Scientist: How can a nanobody grip a site where greasy and aromatic side chains lie among charged ones, spread over strands, loops and a helix? The target is small ribosomal subunit protein bS6 from Aquificota.

Target: MRYYELVFVLKPTLTEEEISSKVESVQSLITSNGGEIYNFEKWGRKELAYPIQNFNSGYYFIINFKTENYELPSKLEYNLRLDEDVIRFLAFKTKPPKKEEVKEETSAEKVEAAE

Starting nanobody: QVKLQESGGGLVQPGESLTLSCAVSVRLNSRIKLGWYRQAPGKQREMVASIVSGIPASYLDSVKGRFTVSRDNTKNTVKLQMNSLKPEDTAIYYCNANILARRGLYDYWGQGTQVTVSS

Co-folded model of the target and the binder:
């Protein structure tokens, strides 16, 4: 089992509907290839630290996923590199979340937390 | 202000090998993706190879099996071993670093090094 983080940035010119569709497409790529998404964050529109030729801002998204398919990150990068709406991305291996590391102690506490 | 410095370019004959090297001015970690891009006259810049900790290296299809990217985190370098060079590999080769920091993703480029494979 390996844990990964994907940061990807979409064109600022996309509509809300196009953004939602693209995000779902990226999530489906992960889940259809043996990935389990355990965290998803929208950072919103942010200025880039310096402009790329056509864009000086973008919509930032974070996906944390885990998988036993160790070719999944490579497949993800291949698809994102070819996607015209993705102006930047970075995927990298991360440490397991601390909650995952203490999984065995969760039986009673989890019932209480009311997730 | 990350600085990238390429070296190792030159003129070679078809079938020969070259090793490109790139010195990176900051300590390499798992949140830094390093890569090599190339741009031939009249063409768009294209990714040749990329490497990030914990993920298998990615390659352009036309160089797969001939080129190998590697990184040395203790020496803050990334290298591109180019074997079986062909005239179509002629281009300016750029080192690239993509870094996740608190303000977002940063993208840094070297000045480029010319690789010429005589026809």
């Amino acid at each position: 089992m390996r844990y990964y983080e994907l940061v990807f940035v979409l064109k600022p010119t996309l509509t809300e509907e196009e953004i939602s569709s693209k995000v779902e497409s990226v999530q489906s790529l992960i889940t259809s290839n043996g990935g389990e998404i355990y965290n998803f964050e929208k950072w919103g529109r942010k200025e880039l630290a310096y402009p790329i030729q056509n864009f000086n801002s973008g919509y930032y998204f974070i996906i944390n996923f885990k998988t036993e398919n160790y070719e999944l990150p490579s497949k993800l990068e291949y698809n994102l590199r070819l996607d015209e709406d993705v102006i930047r991305f970075l995927a990298f291996k991360t440490k397991p979340p601390k909650k995952e590391e203490v999984k065995e102690e969760t039986s009673a506490e989890k019932v209480e937390a009311a997730e | 202000q990350v600085k990238l410095q390429e070296s190792g370019g030159g003129l070679v004959q078809p079938g020969e090998s070259l090793t490109l090297s790139c010195a990176v001015s900051v300590r390499l970690n798992s949140r830094i993706k390093l890569g090599w891009y190339r741009q031939a006259p009249g063409k768009q810049r294209e990714m040749v190879a990329s490497i990030v900790s914990g993920i298998p290296a990615s390659y352009l299809d036309s160089v797969k099996g001939r080129f190998t990217v590697s990184r040395d985190n203790t020496k803050n370098t990334v290298k591109l071993q180019m074997n079986s060079l062909k005239p179509e590999d002629t281009a300016i080769y750029y080192c690239n670093a993509n870094i996740l920091a608190r303000r977002g993703l940063y993208d840094y480029w070297g000045q480029g090094t010319q690789v010429t494979v005589s026809s």

Colleague: The structures and every gain, loss or tie are computed estimates, not measurements. Numbering is sequential along each chain, with no antibody scheme. Each trial mutates the nanobody and is compared with the parent, the best design so far.

Scientist: What does Ser58Thr do in CDR2?

Colleague: It is expected to make little difference, so the parent stays. Serine has no steady target contact, and threonine only grazes the target's Arg81. The binder's Ile55 also loses contact with the target's Phe92.

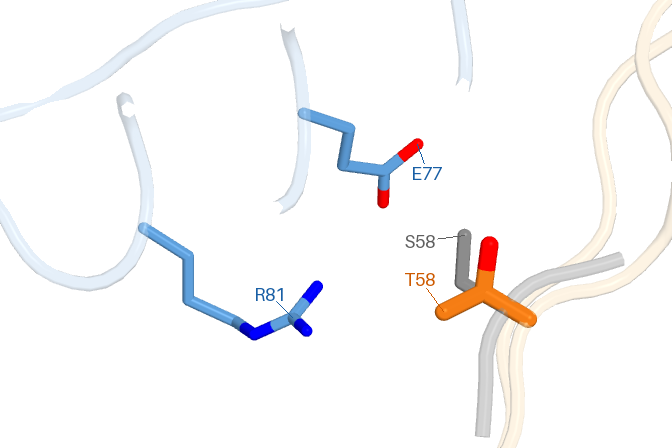
Ser58Thr near target Glu77 and Arg81, with the old side chain gray, the new one orange and target residues blue. These views use one predicted model apiece and draw its polar contacts as dashes; some don't hold up in repeat predictions, and the text doesn't count them.

Scientist: And Pro56Trp, in the same loop?

Colleague: That is expected to hurt. Proline makes no lasting contact, and tryptophan cannot be placed with confidence. The loop may need proline's rigidity or lack room for a large ring, but the contacts cannot tell us.

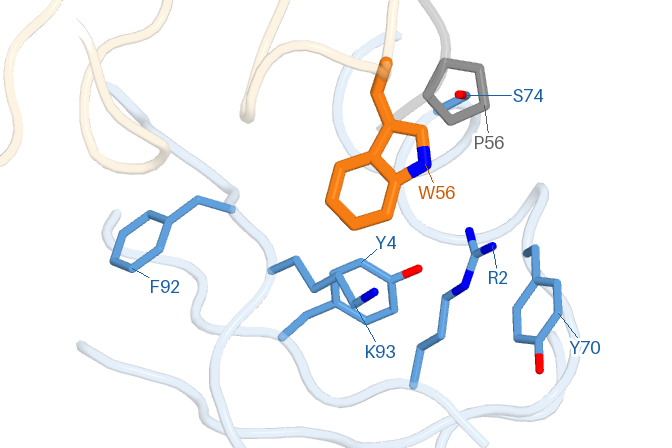
Pro56Trp laid onto the parent's pose, with target Tyr4, Ser74, Phe92 and Lys93.

Scientist: What about Asn98Leu in CDR3?

Colleague: It is expected to help, and becomes the parent. Asparagine's hydrogen bond to the backbone of target Phe89 gives way to leucine resting against target Leu90. The binder's Asp107 also gains a salt bridge with target Arg88. A nonpolar side chain probably suits this greasy stretch of strand.

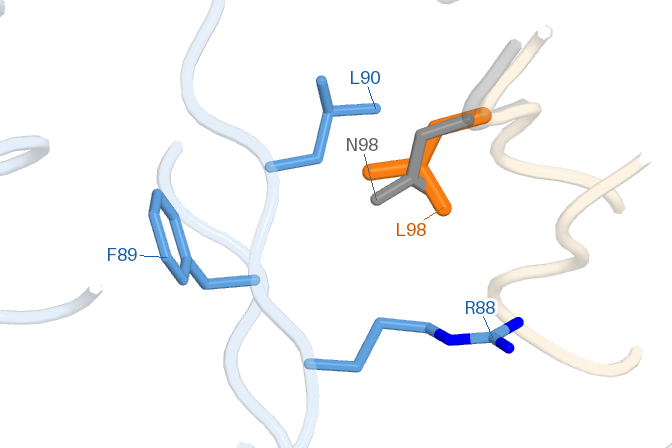
Asn98Leu beside target Arg88, Phe89 and Leu90.

Scientist: How does Leu100Val fare, further along CDR3?

Colleague: This mutation is expected to hurt. Leucine touches the target's Val7 and Phe92; valine keeps Phe92 but trades Val7 for Leu90. The binder's Leu105 also loses its backbone hydrogen bond to target Tyr60, and Asp107 fits less closely against target Arg88. Leucine's reach may help seat the whole loop.

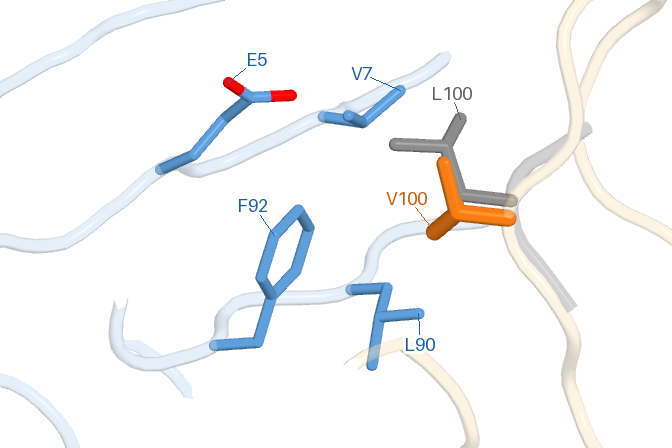
Leu100Val with target Val7, Leu90 and Phe92.

Scientist: And Gly104Leu?

Colleague: It is expected to help, so it is carried forward. Glycine only brushes the target's Tyr60, whereas leucine lies against both that ring and the target's Lys46. Next door, the binder's Arg103 gains a salt bridge with target Glu41 and contact with Trp43. The likely benefit is more covered surface and a better placed neighbor.

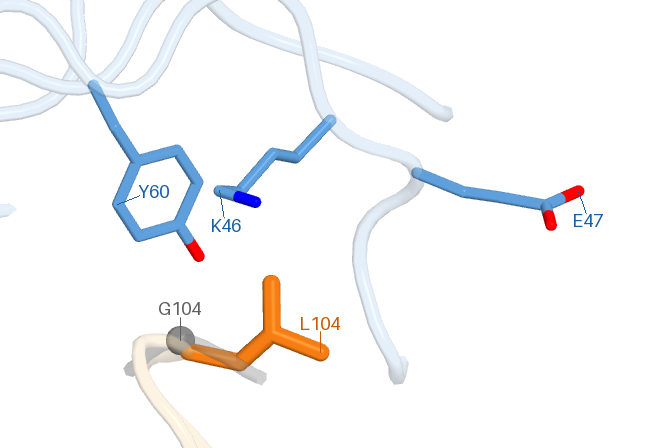
Gly104Leu with target Lys46, Glu47 and Tyr60.

Scientist: Back in CDR2, what does Val52Thr do?

Colleague: No real change is expected, and valine stays. It skims the target's Leu90, Ala91 and Phe92, while the similarly shaped threonine settles against Phe92. The binder's Lys33 gains a hydrogen bond to the backbone of target Phe89, without a net benefit.

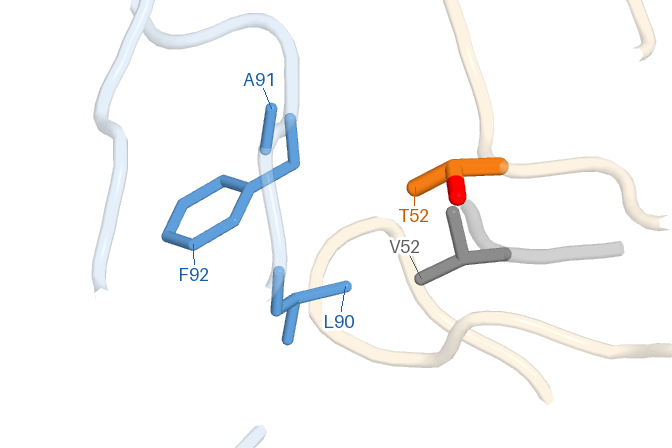
Val52Thr with target Leu90, Ala91 and Phe92.

Scientist: What happens with Leu105Val in CDR3?

Colleague: It is expected to hurt badly. Leucine nestles among the target's Val7, Tyr60, Arg88, Phe89 and Leu90. Valine retains Val7, Tyr60 and the backbone hydrogen bond to Tyr60, but loses the stretch from Arg88 to Leu90. It seems too short to span this pocket, and renewed contact between binder Ile55 and target Phe92 does not compensate.

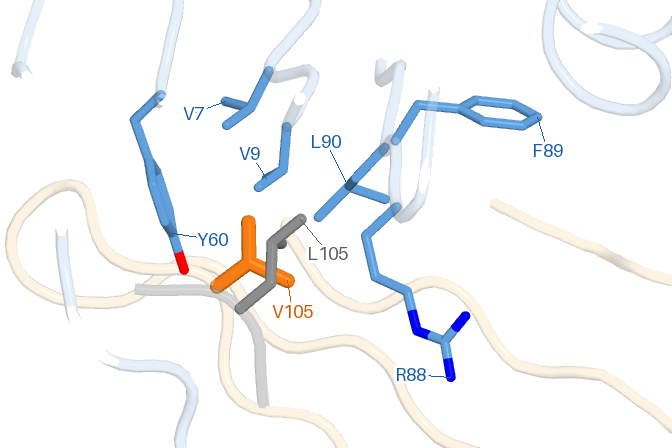
Leu105Val among target Val7, Tyr60, Arg88, Phe89 and Leu90.

Scientist: And Lys33His in CDR1?

Colleague: This is expected to hurt a great deal. Lysine lies along the target's Leu90 and forms a salt bridge with its Glu77. Histidine keeps the Leu90 contact but loses the bridge, and the nanobody shifts on the target. A shorter, mostly neutral ring probably cannot replace a long, flexible chain with a charged tip.

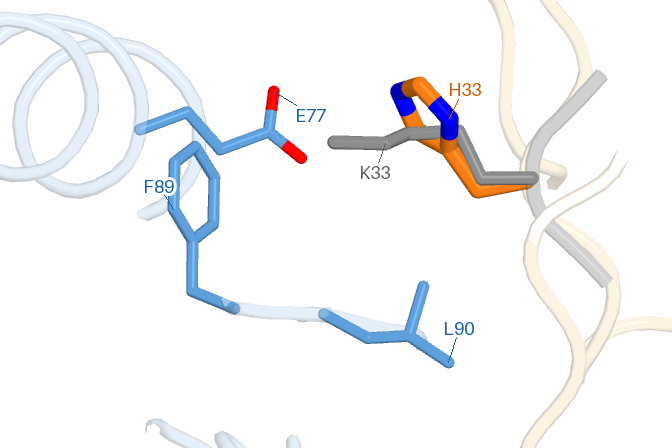
Lys33His with target Glu77, Phe89 and Leu90.

Scientist: Does Tyr108Phe matter, at the end of CDR3?

Colleague: Its expected effect is neutral, leaving the parent as it is. Either ring makes only glancing contact with the target's Tyr50, so the hydroxyl appears to add little.

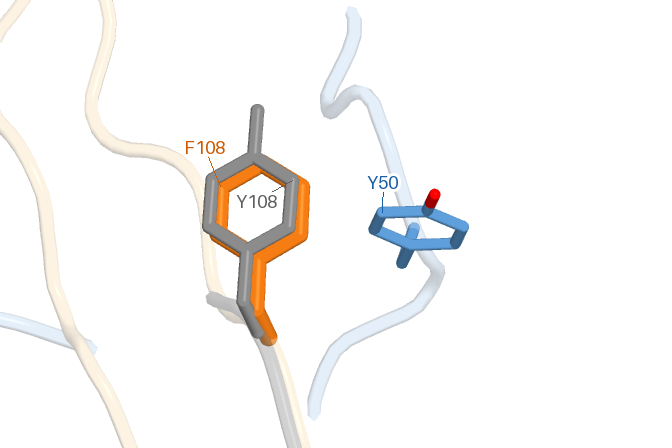
Tyr108Phe near target Tyr50.

Scientist: What of its neighbor, with Asp107Trp?

Colleague: That mutation is expected to hurt. Aspartate forms a salt bridge with the target's Arg88, while tryptophan simply leans against it. Aromatic rings can pair well with arginine, but here the bulk may be awkward.

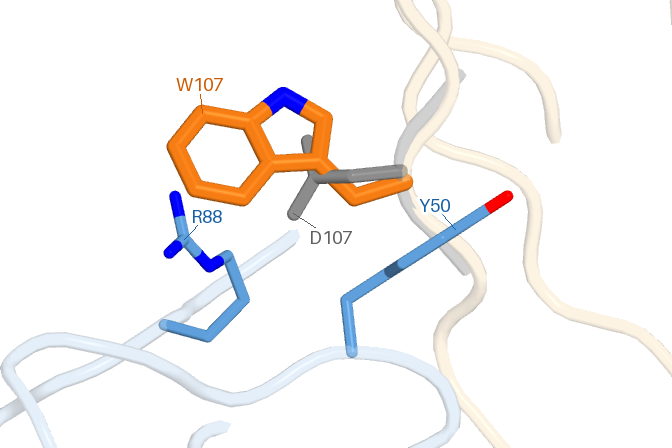
Asp107Trp with target Tyr50 and Arg88.

Scientist: How about Ser50Gly in CDR2?

Colleague: It is expected to be about even, so serine remains. Its faint contact with the target's Glu77 disappears. Elsewhere, binder Ile55 gains contact with target Phe92, while binder Lys33 comes near the like charge of target Arg81. Those changes may offset each other.

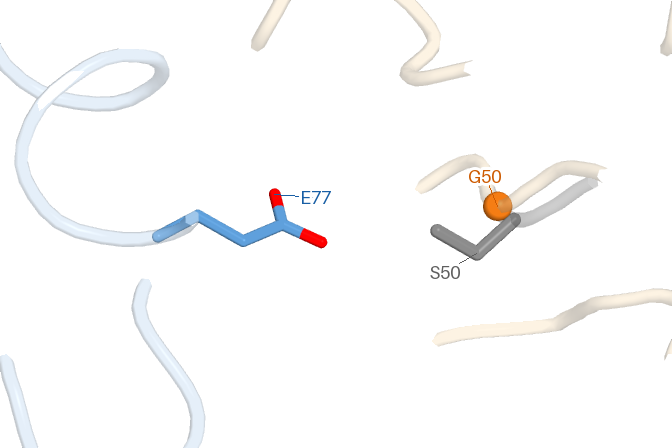
Ser50Gly near target Glu77.

Scientist: And Val52Met?

Colleague: It is expected to hurt. Methionine presses on the target's Leu90 and Phe92, which valine only skims, and binder Leu98 also gains contact with that Leu90. The added contacts do not explain the loss, though a long side chain might crowd this spot.

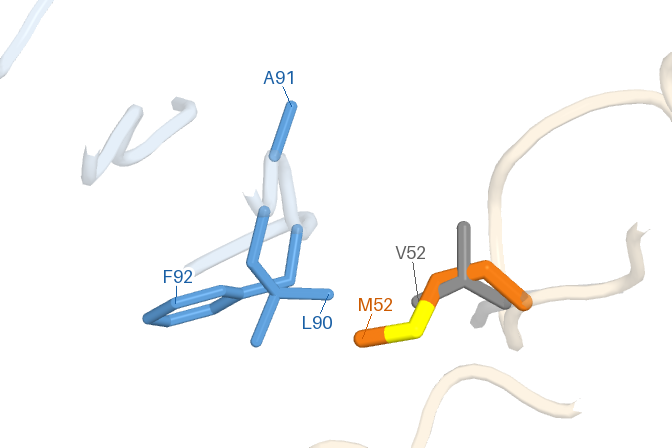
Val52Met with target Leu90, Ala91 and Phe92.

Scientist: What does Asp107Gln do?

Colleague: It is expected to change little, and aspartate is kept. The salt bridge with target Arg88 goes, and glutamine just grazes that residue and target Tyr50. The bridge therefore looks dispensable, suggesting that tryptophan's problem is size or nonpolar character more than lost charge.

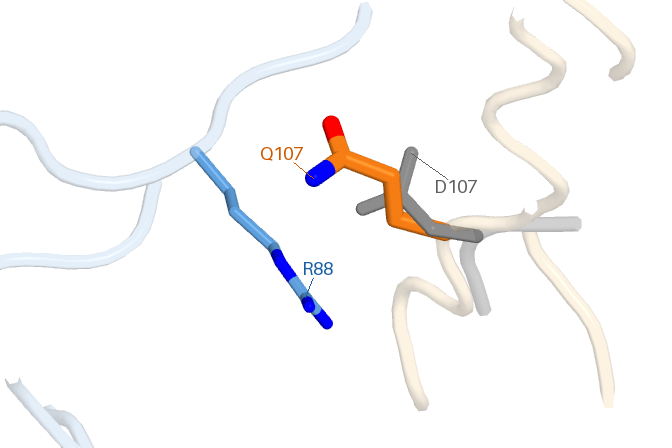
Asp107Gln beside target Arg88.

Scientist: And Val52Ser?

Colleague: This one is expected to help, and gives a new parent. In place of valine's light contacts, serine hydrogen bonds to the backbone of target Ala91. Binder Lys33 exchanges its salt bridge with target Glu77 for a hydrogen bond to the backbone of target Phe89. Threonine also brings that Phe89 bond with no gain, so serine's small size and its own bond are the likelier explanation.

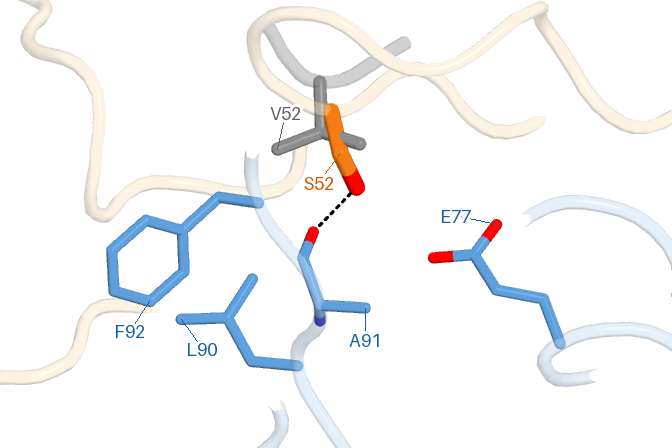
Val52Ser with target Glu77, Leu90, Ala91 and Phe92.

Scientist: What about Arg103Leu in CDR3?

Colleague: It is expected to hurt. Both side chains rest against the target's Trp43, but only arginine forms a salt bridge with its Glu41. This charge pair appears to be worth keeping.

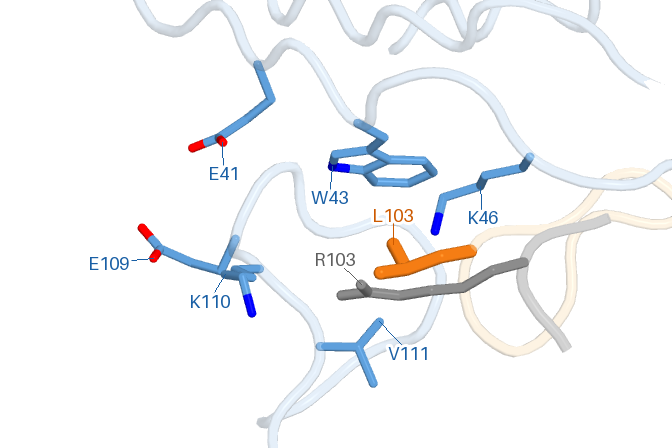
Arg103Leu with target Glu41, Trp43 and Lys46.

Scientist: And Ile55Gly in CDR2?

Colleague: Removing that side chain is expected to hurt. Isoleucine fits among the target's Tyr4, Pro73, Ala91 and Phe92, while glycine holds no steady contact. Binder Ser53 also loses its backbone hydrogen bond with the backbone of target Lys93. Binder Lys33 regains target Glu77 and binder Pro56 meets target Ser74, but these apparently cannot replace a hydrophobic anchor.

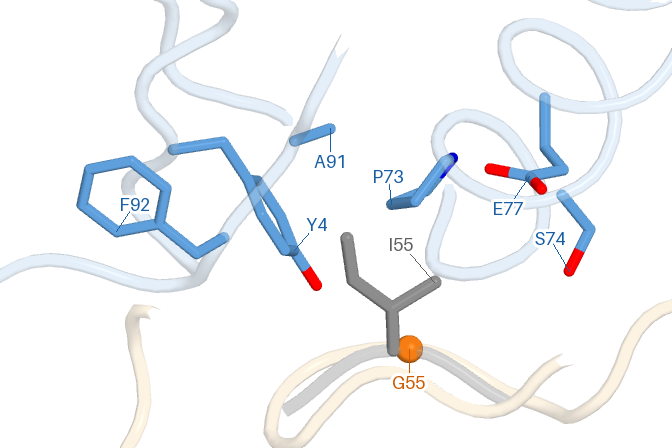
Ile55Gly with target Tyr4, Pro73, Ala91 and Phe92.

Scientist: Which design comes out best overall?

Colleague: The one carrying Asn98Leu, Gly104Leu and Val52Ser. It is predicted to be far better than the start, with a confidently modelled interface.

Final nanobody: QVKLQESGGGLVQPGESLTLSCAVSVRLNSRIKLGWYRQAPGKQREMVASISSGIPASYLDSVKGRFTVSRDNTKNTVKLQMNSLKPEDTAIYYCNALILARRLLYDYWGQGTQVTVSS

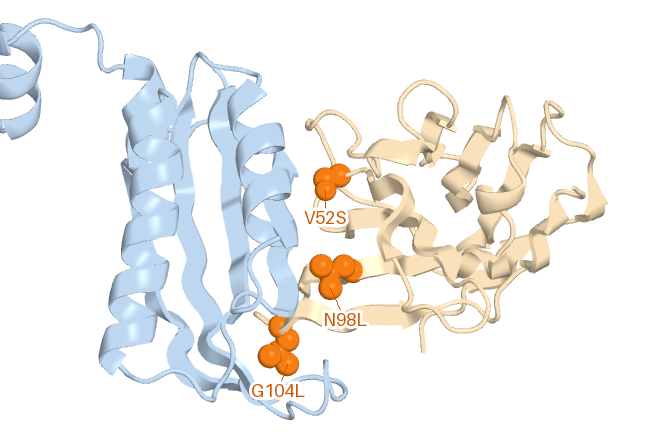
The final complex, with the target pale blue, the binder pale orange and side chains that differ from the start as orange spheres.

Scientist: So what does this target want from a binder?

Colleague: The predictions favor nonpolar side chains with enough reach across its strands. In CDR3, Leu105 fills the pocket between target Val7, Tyr60 and Arg88 through Leu90. Leu100 covers target Val7, Trp43 and Phe92, Leu104 meets target Lys46 and Tyr60, and Leu98 now lies against target Arg88. In CDR2, Ile55 anchors beside target Tyr4 and Phe92.

Around that core, they favor well placed polar groups: a small serine at binder position 52 for the target's Ala91 backbone, a long lysine at 33 for its Phe89 backbone, and arginine at 103 for its Glu41. Binder position 107 accepts aspartate or glutamine, while 50, 58 and 108 tolerate the modest changes tried.

They argue against shortening the binder's Leu100, Leu105 or Ile55, putting histidine at 33, removing the charge at 103, or adding bulk at 52, 56 or 107.